The target is the bacterial 1,4-alpha-glucan branching enzyme GlgB.

Target sequence: MVHGKGSLISKMAGDYWQKFANLRALYGYMWAHPGKKLLFMGGEIGQWNEWNHDRSLDWGLLDFPLHAGIRNLIRDLNGIYRNNPALHQVDFEPAGFEWMAADDAECSVVAFVRWSRDRSRAILYVGNFTPVVRHGYRIGVPMPGRYLERINTDSEYYGGSNVGNGFDPVYAEQVPAHGREWSVNLTLPPLAALYLEWIA

Starting minibinder sequence: GEYTFEYEDYTAYVDIDPEEDDDGERYLHIFAKVYSDDPEEDEAVLAMLHRRPMTPEEQSPDFTLEDFAERLEENLELHIERL

Co-folded model of the target and the binder:
Amino acid sequence: MVHGKGSLISKMAGDYWQKFANLRALYGYMWAHPGKKLLFMGGEIGQWNEWNHDRSLDWGLLDFPLHAGIRNLIRDLNGIYRNNPALHQVDFEPAGFEWMAADDAECSVVAFVRWSRDRSRAILYVGNFTPVVRHGYRIGVPMPGRYLERINTDSEYYGGSNVGNGFDPVYAEQVPAHGREWSVNLTLPPLAALYLEWIA
Amino acid sequence: GEYTFEYEDYTAYVDIDPEEDDDGERYLHIFAKVYSDDPEEDEAVLAMLHRRPMTPEEQSPDFTLEDFAERLEENLELHIERL
């Protein structure tokens, strides 16, 4: 039975895609969570490139589109970060951060909300750290209204599998979830992060 | 099909493609790029891609890509307002 080469290539390709998906999800978490991204960003990017420098180049061609996806994602994360006060105005006070789903260990789903100082802007972060797509996943939200998908790290534009909620706003429903009166019903991409912006 | 619309100081380019796989299942593949009129910005300020199964309504004889594009335009205006 010949299984070394074919099995290794298949396993490596899957590992590569999941490695990049996890990296995209990590960046999505860092840009939404208060603090730390400035200290981590410079060191991690340099360290990652240095580690890859010493590896065989036979596999580098296979991952080039995924590297471009990471650069596109960082650019877009920087853009929304600069242009949305919910993500940076209140980093070090409880008013700028609210957990929605913090203890869902069985599903490995994390959700929180970032607020601008005047509370006129809010970003709902949802991270799915499993390789399983979640359809009809209900997340409690702080406010009624509409939630607009602004970032999806699983977008094909970043090299992902393109699972998400599309262009239409998701309407909050008066269905209790996570201790909140209102909730949204979402599709959660695998190994990915979503930013949804609240619109009254 | 290919669609273009303008909203405020932005221009959106949208490509909406109905697709069918080998098993006969039908999908919508949607790509939108939004560009600013600001001469300092040469790249899209918004790029979104979405691919999903077509709904039963979207597979009916009454469905047109033009009607879908009009609804998508309304949604993209919401995205642009948040830029």

All structures and effects on binding described here come from computation rather than experiment.

What does L76F/R82K do to the starting design? In the binder's helix, Leu76 rests against target Phe167, while Arg82 forms a salt bridge with target Glu197 and touches Arg121, Arg150 and Ile199. The predicted loss is large. The variant cannot be placed reliably on the target, so contacts cannot show which swap is responsible.

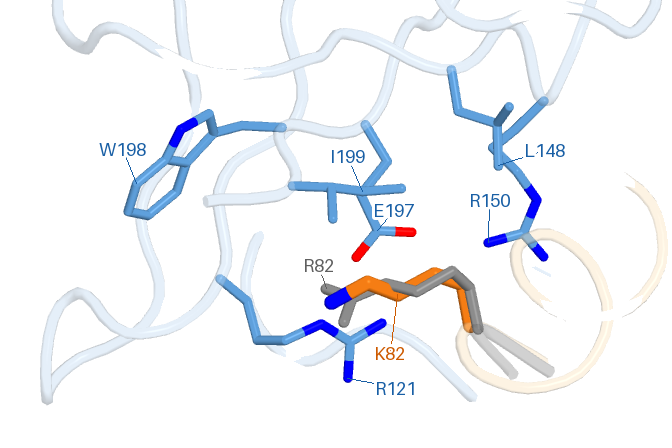
R82K near target Arg121, Arg150 and Glu197, with the old side chain gray, the new one orange and target residues blue. These views use one predicted model apiece and draw its polar contacts as dashes; only those that persist from model to model count as bonds in the text.

How does L76K/R82L fare, replacing the same neighbors of target Phe167 and Glu197? The modelled interface deteriorates sharply, again with no dependable pose. Placing a charge beside an aromatic ring and giving up a salt bridge are both plausible costs.

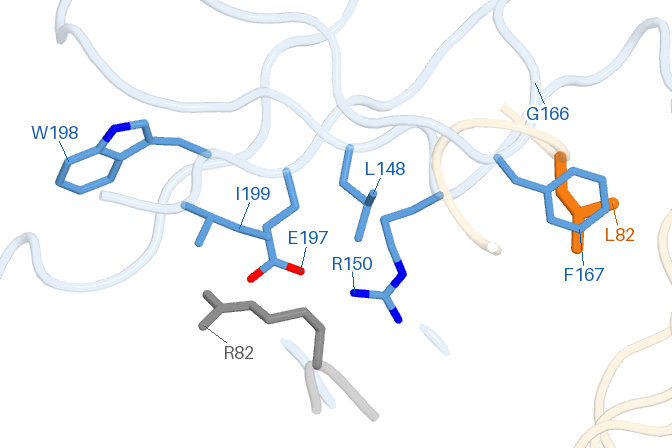
R82L laid onto the earlier design's pose, near target Arg150, Glu197 and Ile199.

What happens with L49A, which shortens a binder strand residue lying against target Glu156 and Asn162? A large predicted gain makes this the best design so far. Ala49 still touches Glu156, and binder Lys33, His50 and Leu78 gain contacts with target Tyr157, Gly164 and Leu148, respectively. The smaller side chain probably lets the binder settle closer.

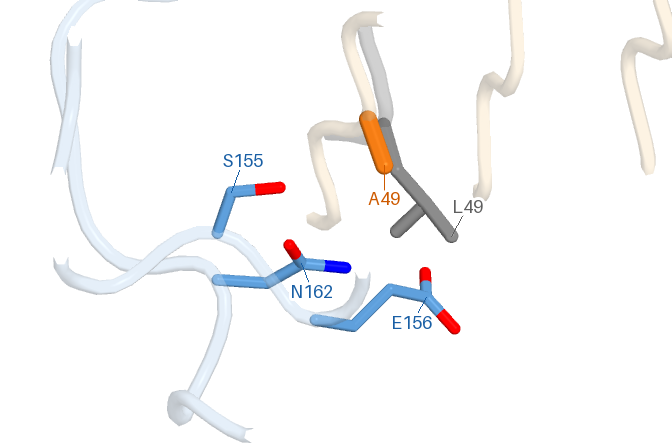
L49A beside target Ser155, Glu156 and Asn162.

With Ala49 carried forward, what does K33H/H79F do? Binder Lys33 touches target Tyr157, while binder His79 meets target Leu148 and hydrogen-bonds to the Phe167 backbone. The pair is computed to be unfavorable. His33 adds a hydrogen bond to Tyr157 and Phe79 spreads over more of the target, but the backbone bond disappears and nearby helix contacts thin out. Losing that polar anchor may outweigh the added packing.

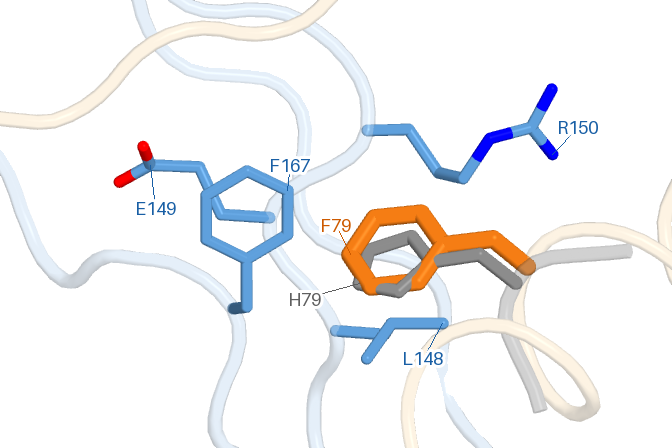
H79F among target Leu148, Glu149, Arg150 and Phe167.

What follows from A47T, at a binder strand position next to target Tyr157? The modelled interface deteriorates. Thr47 keeps that contact and adds a hydrogen bond to target Asp76, so the contacts do not explain the loss.

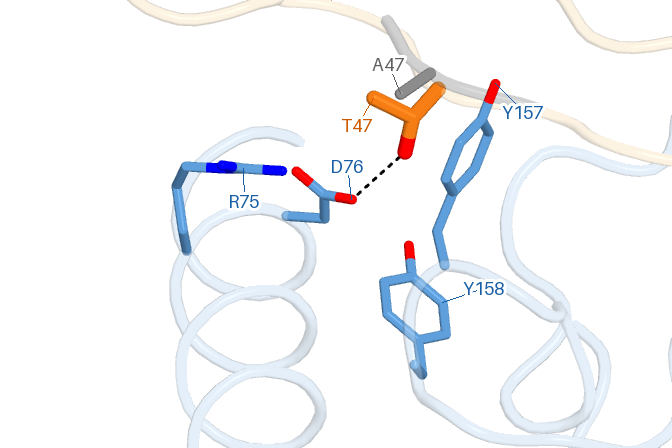
A47T near target Asp76 and Tyr157.

Does R71L matter, where the binder's helix has no consistent contact with the target? The prediction is essentially unchanged. Leu71 finds no lasting partner either, which probably explains the tolerance.

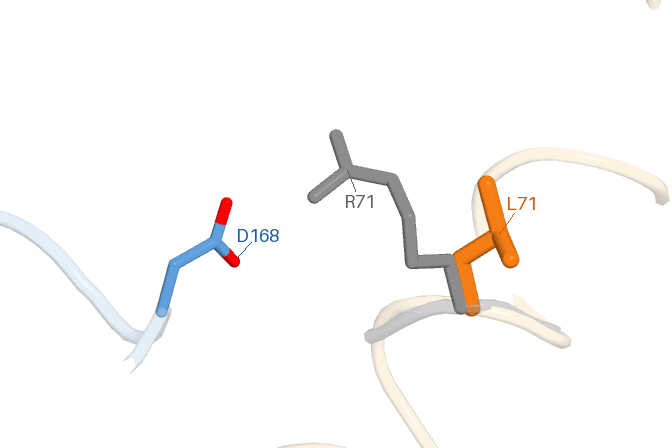
R71L with target Asp168.

What about R82H, replacing the binder arginine that pairs with target Glu197 and lies against Arg121 and Ile199? Predicted binding holds about level, and the swap is not kept. His82 touches Ile199 and makes a backbone hydrogen bond with target Arg150. Relief from repulsion by Arg121 may offset the lost salt bridge.

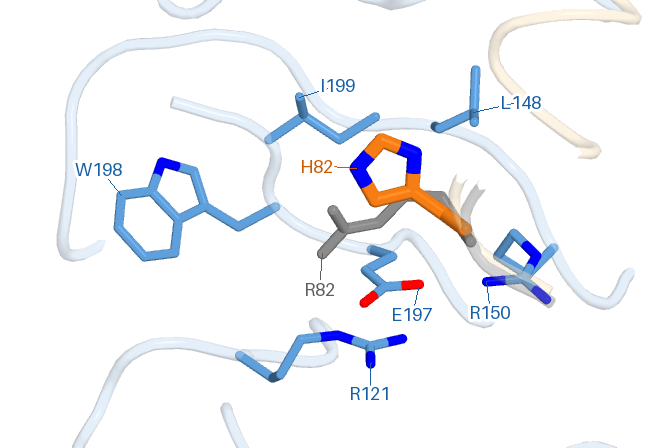
R82H near target Arg121, Arg150, Glu197 and Ile199.

How does the interface respond to M48E/R51L? Binder Met48 leans on target Phe167, and binder Arg51 only grazes target Asn162. The result is a predicted loss. Leu51 makes a backbone-to-backbone hydrogen bond with Asn162, but Glu48 sits near the like charge of target Glu149, and binder His50 loses contact with Phe167. An acid in this nonpolar cluster is a likely cost, though neither swap is isolated.

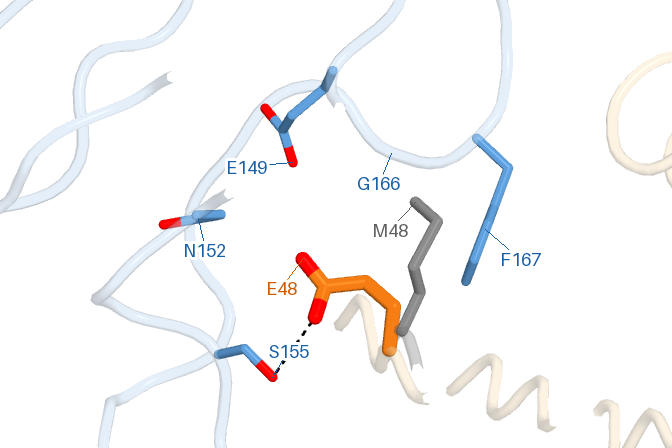
M48E near target Glu149, Ser155 and Phe167.

What does H50Y change? Binder His50 hydrogen-bonds to the backbone of target Asn162 and lies along Gly164, Gly166 and Phe167 in the same loop. The swap is computed to be unfavorable. Tyr50 bonds to the Gly164 backbone instead and also touches target Asn165. The larger ring may fit this loop less well in the present design.

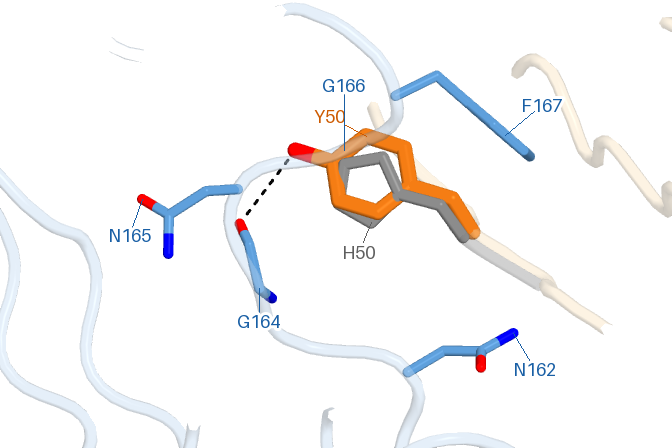
H50Y along target Asn162, Gly164, Asn165 and Phe167.

What comes of F31R/A47M, on neighboring binder strands? Phe31 only brushes target Tyr157, while Ala47 sits against it. The modelled interface improves, and this variant becomes the best design so far. Arg31 lies against target Glu156 and Tyr157, Met47 reaches target Asn72 as well as Tyr157, and binder Arg51 gains a backbone hydrogen bond with target Asn162. Long, flexible side chains may cover this patch better, with arginine suiting the nearby acid, but neither swap can be credited alone.

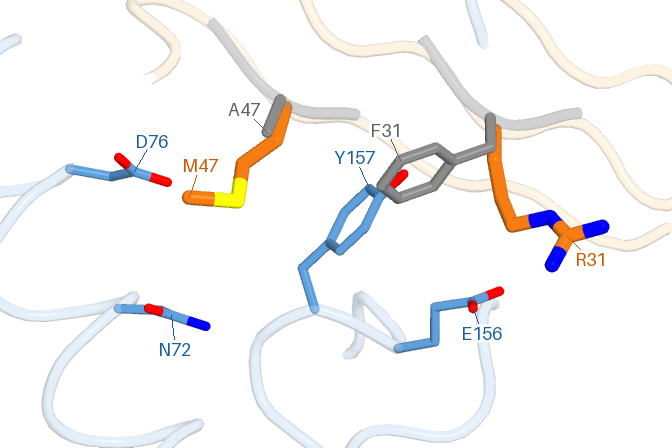
F31R/A47M near target Asn72, Glu156 and Tyr157.

On this new background, what does A49K/H50W do? Binder Ala49 touches target Glu156 and Tyr157, and binder His50 bonds to the target's Asn162 backbone. The variant is computed to be strongly unfavorable. Lys49 forms a salt bridge with Glu156, but Trp50 lacks the histidine's hydrogen bond, and binder His29, Arg31 and Lys33 lose contacts with Glu156 or Tyr157. Added bulk probably pushes the sheet away, consistent with the earlier preference for alanine over leucine.

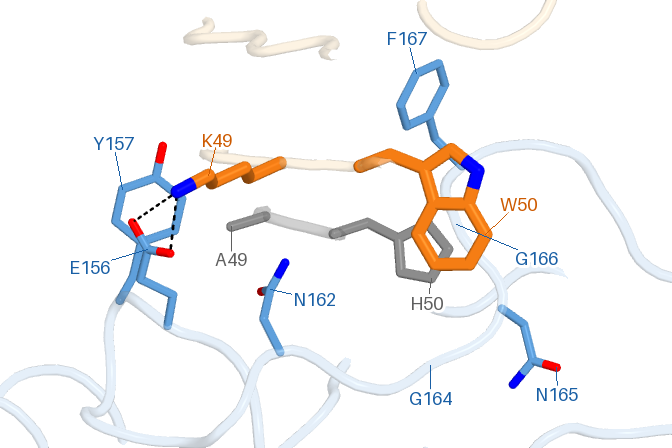
A49K/H50W beside target Glu156, Tyr157, Asn162 and Phe167.

Where does I30T/M47A lead? Binder Ile30 meets target Phe167, and binder Met47 spans target Asn72 and Tyr157. There is little predicted change, and the pair is not carried forward. Thr30 still touches Phe167, while Ala47 keeps only Tyr157. This hints that Met47 is dispensable, although the swaps could offset each other.

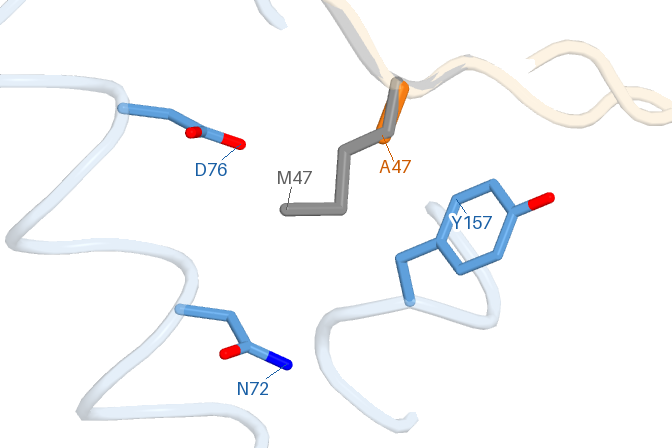
M47A near target Asn72, Asp76 and Tyr157.

What is the effect of A32Y/L83Q? Binder Ala32 sits against target Phe167, and the binder's last residue, Leu83, skims target Asn83 and Arg150. The modelled interface deteriorates. Gln83 remains peripheral, while Tyr32 touches Phe167 and binder Leu76 no longer does. The tyrosine may crowd the pocket around that ring.

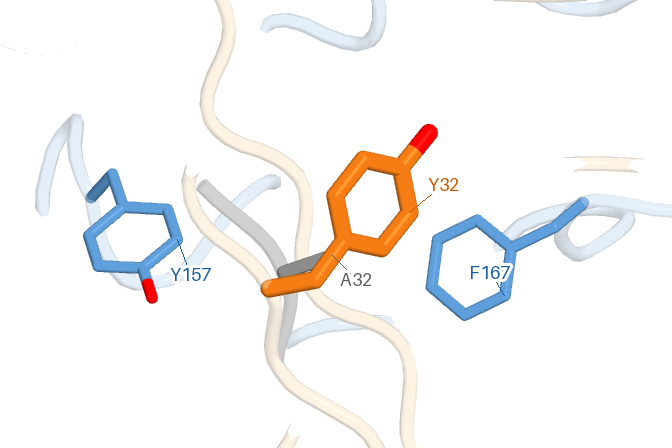
A32Y beside target Tyr157 and Phe167.

How does I30A/L76F fare, shrinking one binder neighbor of target Phe167 and enlarging another? It brings a predicted loss. Both new residues still touch the ring, while binder Arg82 shifts its packing from target Arg150 to Arg121. The pocket's shape may suffer, but the contacts give no clear cause.

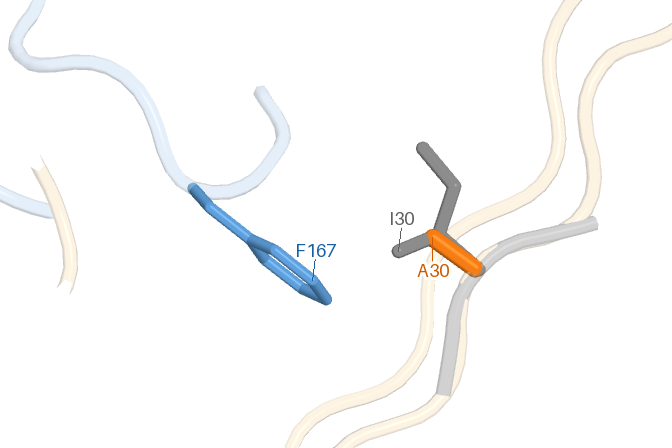
I30A beside target Phe167.

What happens with L72Y/H79F in the binder's helix? Leu72 touches target Phe167, and His79 bonds to that residue's backbone beside target Leu148. This pair is computed to be unfavorable. Both new rings contact Phe167, but the histidine's hydrogen bond is gone, and binder Asn75, Leu78 and Arg82 lose contacts. Since both variants containing Phe79 fall behind, that swap is a plausible cause, though it is never tested alone.

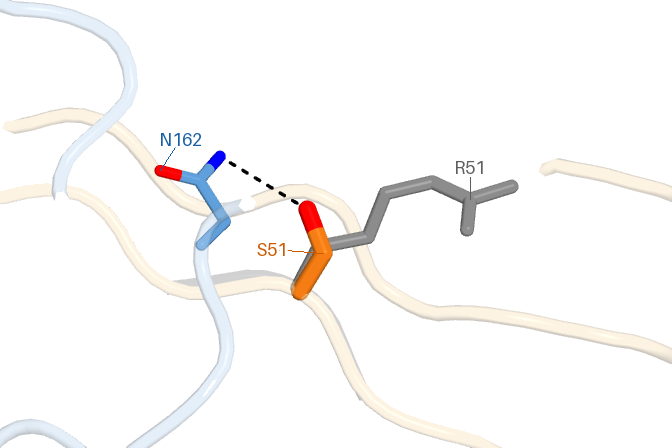
R51S beside target Asn162.



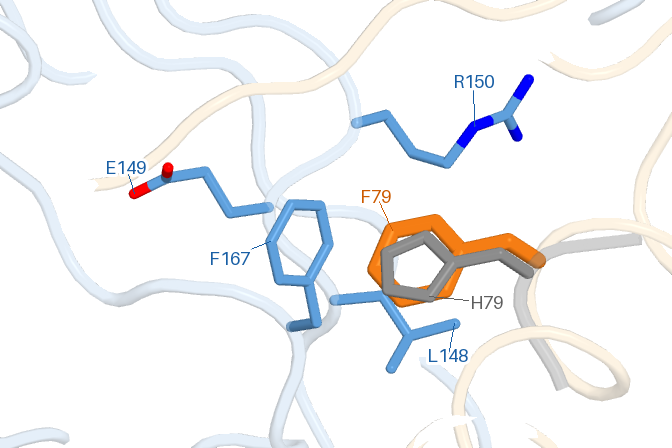
H79F among target Leu148, Glu149, Arg150 and Phe167.

One variant belongs just before that last pair: what does R51S do, where binder Arg51 bonds backbone to backbone with target Asn162? The modelled interface is about as good as before, and the swap is not kept. Ser51 preserves that bond and adds another to Asn162, suggesting that the main chain matters most here.

What does H50Y do with binder Arg31 and Met47 in place? His50 still bonds to the target's Asn162 backbone and touches Phe167. This time predicted binding is about the same, and histidine stays. Tyr50 bonds to the backbone of target Gly164 and touches Asn165, but leaves Phe167. The swap's cost seems to depend on its surroundings, in a way the contacts do not explain.

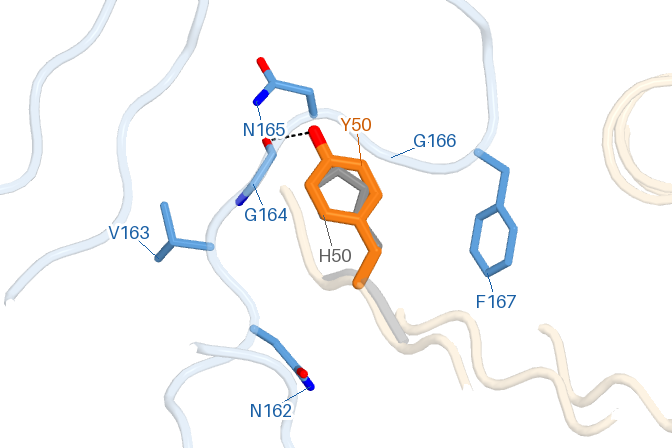
H50Y along target Asn162, Gly164, Asn165 and Phe167.

The best design overall carries F31R/A47M/L49A and shows a large predicted gain over the start, with a confidently modelled interface.

Final sequence: GEYTFEYEDYTAYVDIDPEEDDDGERYLHIRAKVYSDDPEEDEAVLMMAHRRPMTPEEQSPDFTLEDFAERLEENLELHIERL

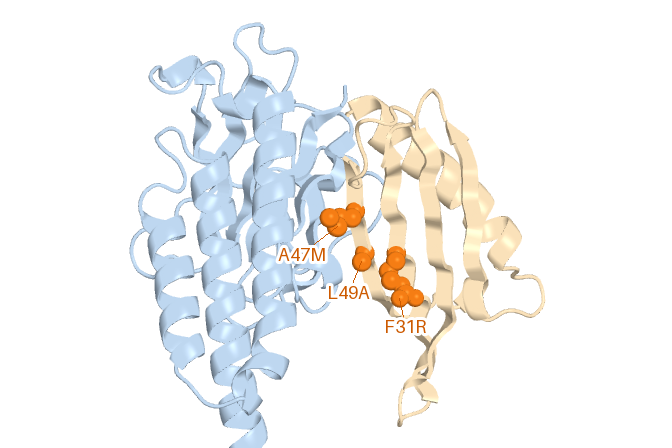
The final complex, with the target pale blue, the binder pale orange and the side chains changed by F31R/A47M/L49A as orange spheres.

The predictions favor a binder that surrounds target Phe167 with a nonpolar pocket, built here from Ile30, Ala32, Met48, Leu72 and Leu76. Variants that put a charge or an aromatic ring at these positions all fare worse, though each carries a second swap. Around the pocket, the favored side chains are polar: binder His50 and His79 bond to the target's backbone, and binder Asn75 bonds to target Asp168. Binder position 82 accepts either arginine, which pairs with target Glu197, or histidine.

Beside target Glu156 and Tyr157, the clearest predicted preference is for a small residue at binder position 49, with longer side chains such as Arg31 and Lys33 reaching in from the next strand. Binder position 47 appears to suit methionine or alanine better than threonine, and positions 51 and 71 tolerate the single swaps tried. Above all, the predictions favor keeping bulk away from position 49, where a close fit seems to matter more than extra contacts.